# Engineering a nanobody interface against a *Nocardioides* HPr family phosphocarrier protein

A glutamate at the head of a run of three valines gave this target site its character: a negative charge beside a largely hydrophobic stretch of β-strand. The target was an HPr family phosphocarrier protein from *Nocardioides*, and the binder was a nanobody of 123 residues. Proteins of this family are best known for relaying phosphate during bacterial sugar uptake. All structures and outcomes described here were computed, not measured, so every binding effect is a prediction.

Target sequence: MTPKRSALGEPEPEPDEPGPSDQGGSASPTHASVTLTLINPTGLHARPAAQLATALGQLDAEVVVAANGRTADGASSLELLTLGTEQGSEITVSASGPDAQRAVDTARTLVEDGFGELEQDQPAT

Starting nanobody sequence: QVQLQESGGGLVQPGGSLRLSCAASGDLTNIIAVGWYRQAPGHQRELVAVKLVYLRADYTESVKGRFTISRDNARKMVYLQMNSLKPEDTAVYYCNAEKVVYPGGRQKVVDYWGQGTQVTVSS

Co-folded model of the target and the binder:
Amino acid sequence: MTPKRSALGEPEPEPDEPGPSDQGGSASPTHASVTLTLINPTGLHARPAAQLATALGQLDAEVVVAANGRTADGASSLELLTLGTEQGSEITVSASGPDAQRAVDTARTLVEDGFGELEQDQPAT
Amino acid sequence: QVQLQESGGGLVQPGGSLRLSCAASGDLTNIIAVGWYRQAPGHQRELVAVKLVYLRADYTESVKGRFTISRDNARKMVYLQMNSLKPEDTAVYYCNAEKVVYPGGRQKVVDYWGQGTQVTVSS
Repeated sequence: MTPKRSALGEPEPEPDEPGPSDQGGSASPTHASVTLTLINPTGLHARPAAQLATALGQLDAEVVVAANGRTADGASSLELLTLGTEQGSEITVSASGPDAQRAVDTARTLVEDGFGELEQDQPAT
Repeated sequence: QVQLQESGGGLVQPGGSLRLSCAASGDLTNIIAVGWYRQAPGHQRELVAVKLVYLRADYTESVKGRFTISRDNARKMVYLQMNSLKPEDTAVYYCNAEKVVYPGGRQKVVDYWGQGTQVTVSS
């Protein structure tokens, strides 16, 4: 199945009414991006990809992750696997929406924590 | 390198509509987002609309329901349809493309900008 539709960037379905509603949060729609280096042994293989997709999917933001000339929906672990990353690979995370900065910060934290692969128990001596 | 050129700005009355166009040329590989920003005199450039590839568009709150970003990949165009224009929409509007590049083998994101097109909403 080829995702390369080449078609127009289709307009989204009609948006909601202008919301009354996010004044209390001091949030505004934003765009943020960052390039990160994967430090964990497996890169974005099965478990790290699932961790990243789950964390990003909780946020009110659209997120794309780019690596190796490919792009993936940051909320899709299957698409993240297609990026073909490994330890030392660079990824760019680009996000939009009310949680855009939180999305970037979340990705940075997971990458810097090595997706828990660096915090695995070391045998005590 | 990417070149972006905006057109379609002008003077319009409140409640009117305009469609901005942005023609893209050059090496358009690895563009991961397109967008529109605006800058009024004395203000910082602010996001108006952004569309990450293959994902839903997002908008700053003050334009939701009135503005629509779209992209025609075959024509290499980005559009901003602006309806129900208000005096506070008066600004220079800039087309933006976010591209992943590999200078010296390091992955980096770069923004490309057009020169801007003036939109003036006034009686």

The glutamate is the target's Glu62, followed by Val63 and Val64. In the starting model, the binder's Leu52 packed against all three and against the target's Ser94, Ala95 and Ser96, while the binder's Arg56 formed a salt bridge with Glu62. From the third binding loop (CDR3), the binder's Glu98 hydrogen-bonded to the target's His31, Ser33 and Ser94, and its Gln107 reached Ala66, Glu90 and Thr92. Each mutant below was built on the running best, the strongest predicted design up to that point.

## 1. R56H, A57V

Both mutations lay in CDR2. Arg56 packed on the target's Glu62 and formed a salt bridge with it, whereas Ala57 had no steady target contact. The R56H, A57V variant was predicted to bind far less strongly than the running best, which was retained. The model gave no trustworthy placement for the mutant, so its contacts could not be read. The extra bulk of valine may have disturbed the loop, but the two changes could not be separated.

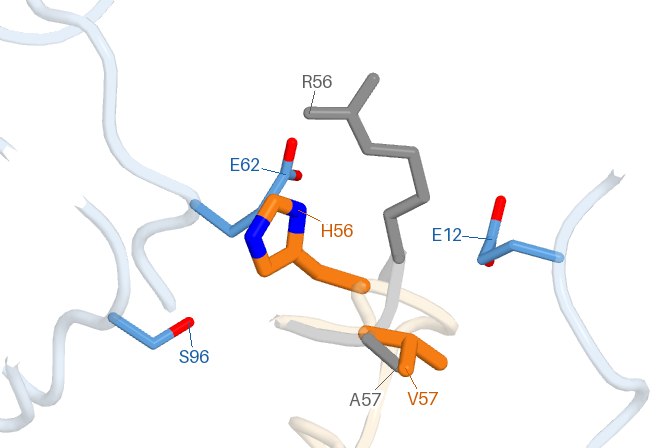
Close-up of R56H, A57V laid onto the earlier design's pose, with the old side chains in gray, the new ones in orange and the target's Glu12, Glu62 and Ser96 in blue. Dashes in these pictures mark polar contacts in a single prediction; the text counts only contacts that most of the models share.

## 2. N30K, K51G

Asn30, in CDR1, made only slight contact with the target's Gly69, and Lys51, in CDR2, had no steady partner. Once N30K and K51G were introduced, the interaction between binder and target was predicted to weaken greatly, and the running best stood. The mutant could not be docked with any certainty. Glycine removed the whole lysine side chain along with its positive charge, which may have mattered near an acidic target, although the earlier contacts did not show it.

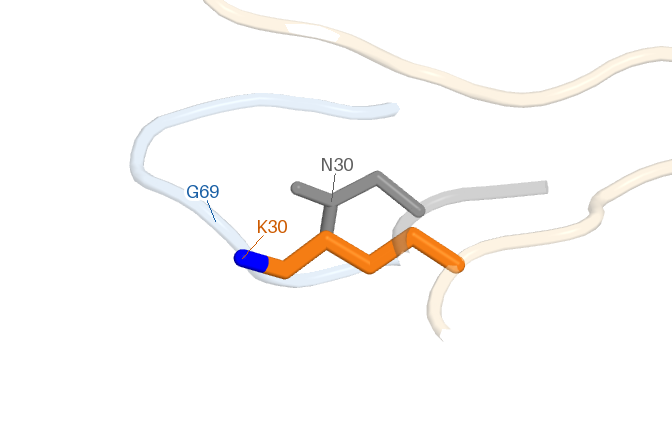
Close-up of N30K, with the target's Gly69 drawn.

## 3. E98W, A57L

Glu98, in CDR3, hydrogen-bonded to the target's His31, Ser33 and Ser94. Ala57 again entered without a steady contact. The binder with E98W and A57L was predicted to be a much weaker hit than the running best and was set aside. Its modelled pose was too uncertain to interpret. Tryptophan is bulky and lacks the carboxylate that served those three polar residues, a likely contributor to the loss, though A57L may have shared in it.

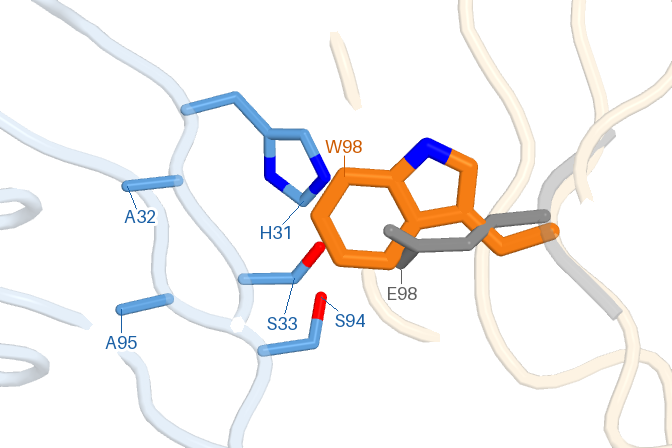
Close-up of E98W laid onto the earlier design's pose, with the target's His31, Ala32, Ser33, Ser94 and Ala95 drawn.

## 4. I32Y, Y59S

Ile32, in CDR1, lightly touched the target's Val64, Ala66, Thr71, Thr92 and Ser94, while Tyr59, in CDR2, had no steady target contact. The I32Y, Y59S variant was predicted to bind far less strongly, and the running best was unchanged. No dependable arrangement of the complex emerged. Tyrosine is larger than isoleucine and carries a polar hydroxyl, so it may have fitted poorly among these residues.

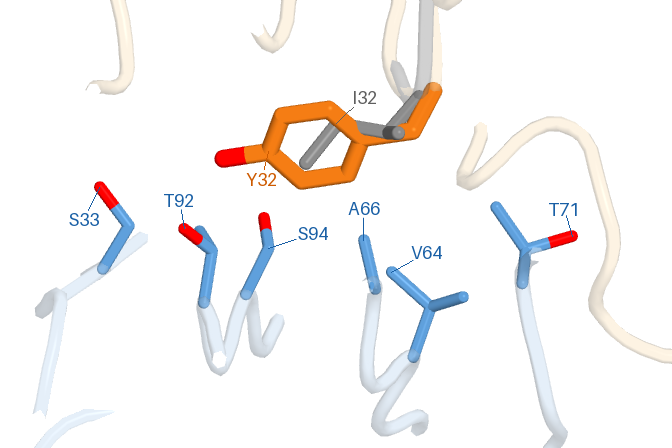
Close-up of I32Y laid onto the earlier design's pose, with the target's Ser33, Val64, Ala66, Thr71, Thr92 and Ser94 drawn.

## 5. R56Q, D58N

Arg56 still held its salt bridge to the target's Glu62. Asp58, also in CDR2, hydrogen-bonded to the backbone of the target's Gly97 and packed on that residue. Once R56Q and D58N were introduced, the interaction was predicted to strengthen, and this mutant became the running best. The binder shifted in the model. Gln56 kept its packing on Glu62 without the salt bridge, while Asn58 hydrogen-bonded to the target's Ser96 and packed on Ser96 and Gly97. The new polar contact with Ser96 may have helped offset the lost charge pairing.

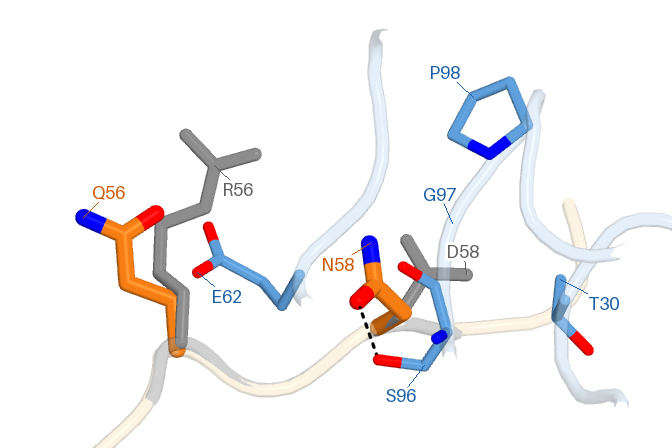
Close-up of R56Q, D58N, with the old binder laid onto the new pose and the target's Thr30, Glu62, Ser96, Gly97 and Pro98 drawn.

## 6. Q56S, P103S

Gln56 packed on the target's Glu62, and Pro103, in CDR3, touched nothing steadily. The binder with Q56S and P103S was predicted to be a stronger hit than the running best and replaced it. Ser56 only grazed Glu62, and Ser103 remained without a steady contact. The pose shifted, however, and the binder's Tyr102 now packed on the target's Ala67, Asn68 and Gly69. That added aromatic packing may account for the gain, which could not be assigned to either mutation alone.

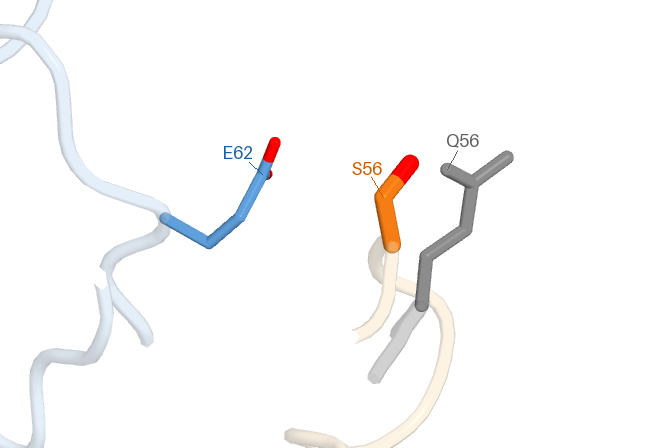
Close-up of Q56S, with the target's Glu62 drawn.

## 7. Y102V, V109L

Tyr102 packed on the target's Ala67, Asn68 and Gly69 and hydrogen-bonded to the backbone of Gly69. Val109, also in CDR3, packed on the target's Thr92. The Y102V, V109L variant was predicted to bind less strongly, and the running best was kept. Val102 had no steady target contact, while Leu109 still packed on Thr92. In the shifted pose, Glu98 lost its hydrogen bonds to the target's Ser33 and Ser94. Valine has neither the ring nor the hydroxyl of tyrosine, which probably explains the contacts lost at position 102.

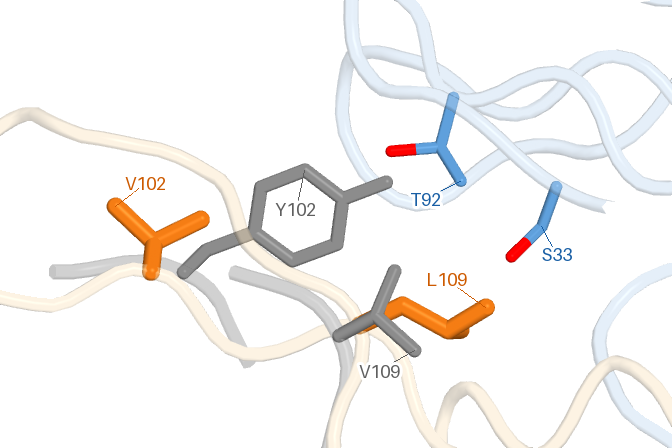
Close-up of Y102V, V109L, with the old binder laid onto the new pose and the target's Ser33 and Thr92 drawn.

## 8. S56R, N58D

These mutations restored the starting residues at both positions. Ser56 grazed the target's Glu62, and Asn58 hydrogen-bonded to Ser96 and packed on Ser96 and Gly97. Once S56R and N58D were introduced, the interaction was predicted to weaken, and the running best was not replaced. Arg56 regained its salt bridge with Glu62, and Asp58 returned to the backbone of Gly97, but the contact with Ser96 was gone. Losing that contact may have cost more than the salt bridge returned.

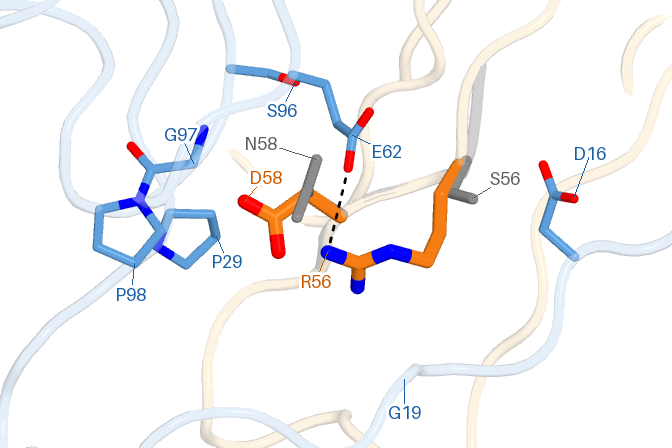
Close-up of S56R, N58D, with the old binder laid onto the new pose and the target's Asp16, Gly19, Pro29, Glu62, Ser96, Gly97 and Pro98 drawn.

## 9. I32A, V100I

Ile32 made its light contacts with the target's Val64, Ala66, Thr71, Thr92 and Ser94, and Val100, in CDR3, packed on Thr92. The binder with I32A and V100I was predicted to be a far weaker hit than the running best, which remained in place. The complex could not be modelled reliably. Alanine is much smaller than isoleucine and may have left its surroundings underfilled, although V100I could also have contributed.

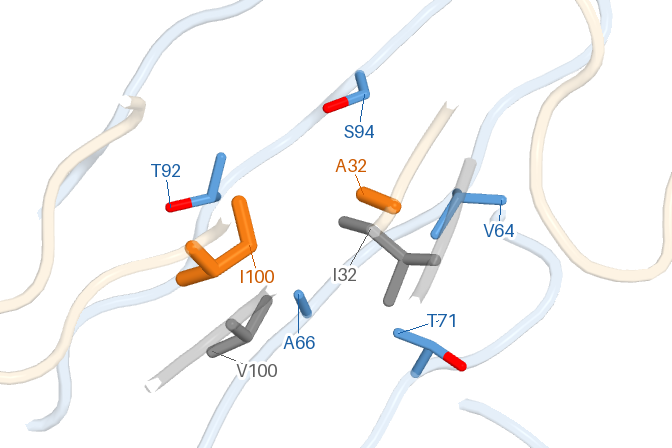
Close-up of I32A, V100I, with the target's Val64, Ala66, Thr71, Thr92 and Ser94 drawn.

## 10. N30G, Q107L

Asn30 made its slight contact with the target's Gly69. Gln107 did far more: its side chain hydrogen-bonded to the backbone of the target's Ala66 and to Thr92, its own backbone hydrogen-bonded to Glu90, and it packed on Glu90 and Ile91. The N30G, Q107L variant was predicted to bind far less strongly, so the running best carried on. No pose could be trusted. Leucine's side chain cannot form hydrogen bonds, a plausible reason for at least part of the loss.

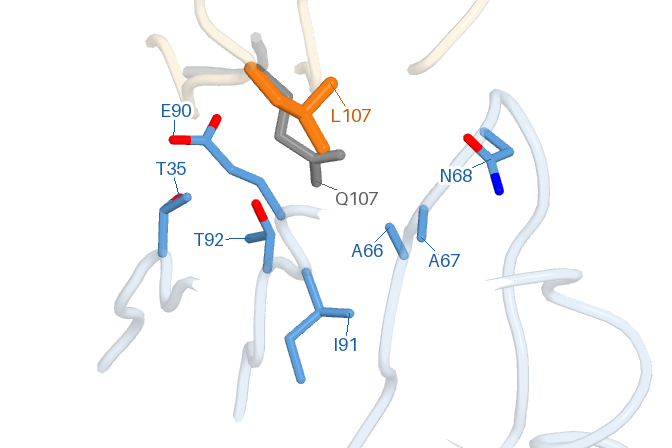
Close-up of Q107L laid onto the earlier design's pose, with the target's Thr35, Ala66, Ala67, Asn68, Glu90, Ile91 and Thr92 drawn.

## 11. Y102L, R106F

Tyr102 held its packing on the target's Ala67, Asn68 and Gly69 and its hydrogen bond to the backbone of Gly69, while Arg106 packed on Glu90. Once Y102L and R106F were introduced, the interaction was predicted to weaken greatly, and the running best was retained. Leu102 had no steady target contact, Phe106 still packed on Glu90, and Gln107 lost its packing on Ile91. Leucine, lacking an aromatic ring and a hydroxyl, probably could not stand in for tyrosine. Phenylalanine also removed a positive charge near Glu90, so the blame remained shared.

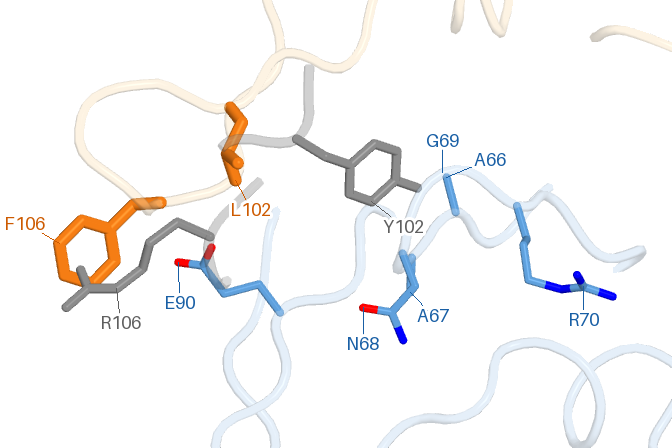
Close-up of Y102L, R106F, with the target's Ala66, Ala67, Asn68, Gly69, Arg70 and Glu90 drawn.

## 12. L52F, N30S

Leu52, in CDR2, packed on the target's Glu62, Val63, Val64, Ser94, Ala95 and Ser96, whereas Asn30 scarcely met Gly69. The binder with L52F and N30S was predicted to be a much weaker hit than the running best, and it was not carried forward. The model left its placement unresolved. Phenylalanine's larger, rigid ring may not have fitted where leucine had packed.

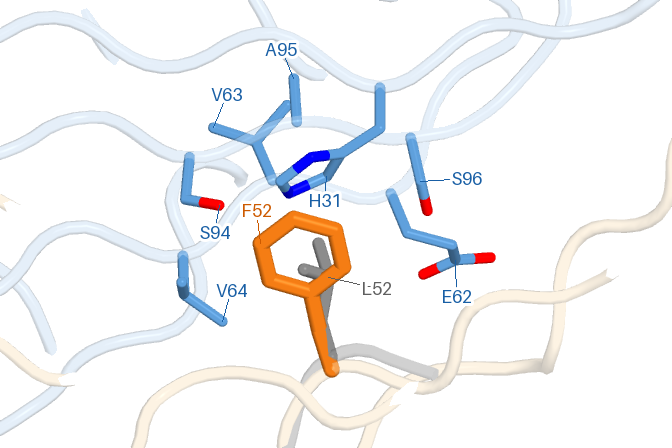
Close-up of L52F laid onto the earlier design's pose, with the target's His31, Glu62, Val63, Val64, Ser94, Ala95 and Ser96 drawn.

## 13. Y102H, V109L

Tyr102 again brought its contacts with the target's Ala67, Asn68 and Gly69, and Val109 its packing on Thr92. The Y102H, V109L variant was predicted to bind far less strongly, leaving the running best as it was. His102 had no steady target contact, and Leu109 still packed on Thr92. The pose shifted, and Glu98 lost its hydrogen bond to the target's Ser33. Histidine is aromatic but smaller than tyrosine, so its ring may not have offered the same packing.

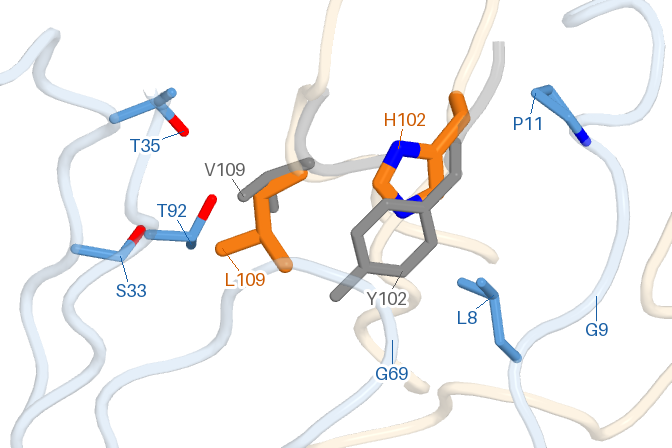
Close-up of Y102H, V109L, with the old binder laid onto the new pose and the target's Leu8, Gly9, Pro11, Ser33, Thr35, Gly69 and Thr92 drawn.

## 14. Y54G, Q107N

Tyr54, in CDR2, brushed the target's Thr71, while Gln107 held its polar network with Ala66, Glu90 and Thr92 and its packing on Ile91. Once Y54G and Q107N were introduced, the interaction was predicted to strengthen, and this mutant became the running best. Gly54 had no steady contact. Asn107 gave up Ala66 and Ile91, but kept Thr92 and its packing on Glu90, with hydrogen bonds to Glu90 through both its backbone and its side chain. The pose shifted, bringing the binder's Leu28 and Ile31 onto the target's Leu8 and Val53 onto Arg5. Asparagine is shorter than glutamine but keeps the amide, which may be why much of the polar contact survived.

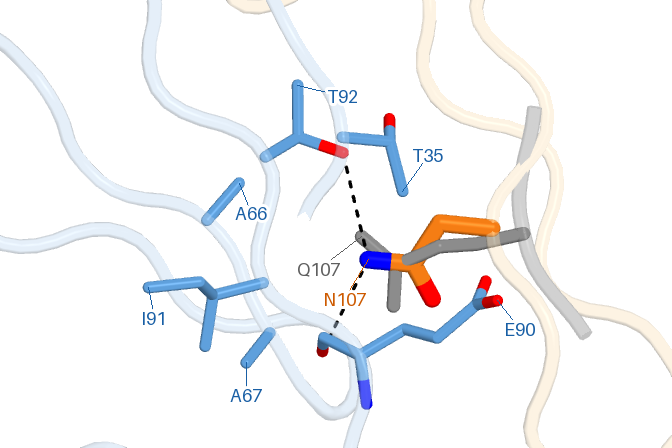
Close-up of Q107N, with the old binder laid onto the new pose and the target's Thr35, Ala66, Ala67, Glu90, Ile91 and Thr92 drawn.

## 15. L28I, L52F

Leu28, in CDR1, packed on the target's Leu8, and Leu52 on the strand residues around Glu62 and Ser94 to Ser96. The binder with L28I and L52F was predicted to be a far weaker hit than the running best, which was kept. No credible pose was obtained. As before, the size and shape of phenylalanine may have suited leucine's place poorly, although L28I was a possible contributor.

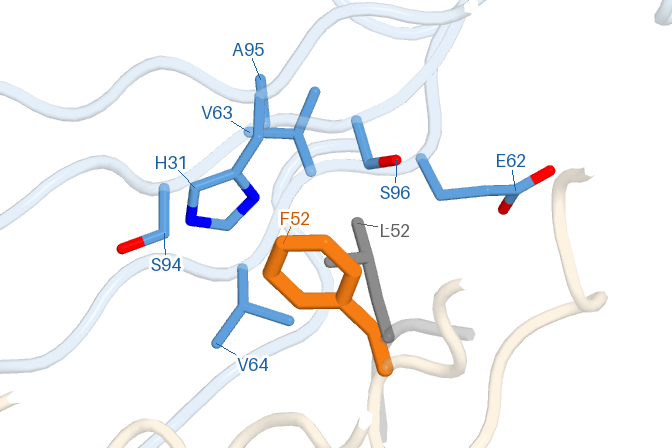
Close-up of L52F, with the target's His31, Glu62, Val63, Val64, Ser94, Ala95 and Ser96 drawn.

## The final design and what the target wants

The mutant carrying Y54G and Q107N was the overall best, and it was predicted to bind far more strongly than the starting nanobody. Relative to that start it carried Y54G, R56S, D58N, P103S and Q107N.

Final nanobody sequence: QVQLQESGGGLVQPGGSLRLSCAASGDLTNIIAVGWYRQAPGHQRELVAVKLVGLSANYTESVKGRFTISRDNARKMVYLQMNSLKPEDTAVYYCNAEKVVYSGGRNKVVDYWGQGTQVTVSS

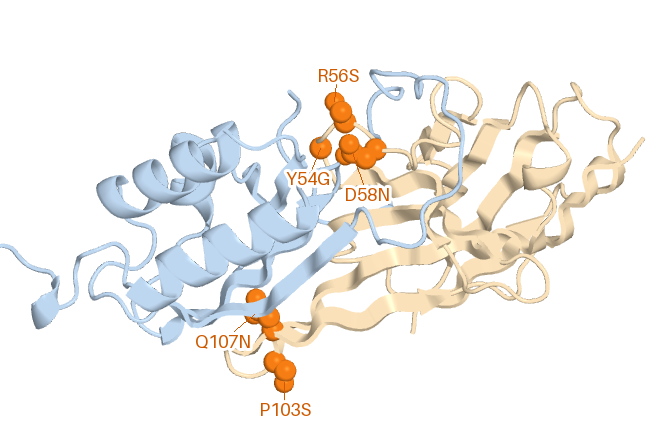
The whole final complex, with the target in pale blue, the binder in pale orange and the side chains that differ from the start shown as orange spheres.

The predictions favored a compact hydrophobic residue at binder position 52, against the target's Glu62 to Val64 and Ser94 to Ser96. Leucine served there, and both mutants with phenylalanine fell far behind, though each carried a second mutation. Isoleucine at position 32 was likewise favored over the larger tyrosine and the smaller alanine, again in paired tests.

CDR3 needed polar and aromatic side chains. Glu98 suited the target's His31, Ser33 and Ser94, and tryptophan was a poor replacement in the one mutant that tried it. Tyr102 suited the stretch from Ala67 to Gly69; valine, leucine and histidine all lost those contacts and accompanied weaker predictions. Position 107 favored a side-chain amide facing Glu90 and Thr92, with asparagine part of a stronger mutant and leucine part of a much weaker one.

In CDR2, serine at 56 with asparagine at 58 was favored over arginine with aspartate, so a salt bridge to Glu62 was not enough by itself to secure a better prediction. These two positions were never separated. Larger residues at 57 are best avoided, since both valine and leucine appeared in much weaker mutants. So did every replacement of Asn30, although its contact was slight and its partners may have been responsible.

The final model also suggested value in reaching the target's N-terminal segment: Leu28 and Ile31 packed on Leu8, while Lys51 and Arg71 formed salt bridges with Glu12. Hydrophobic side chains for Leu8 and positive ones for Glu12 would therefore be reasonable features to preserve.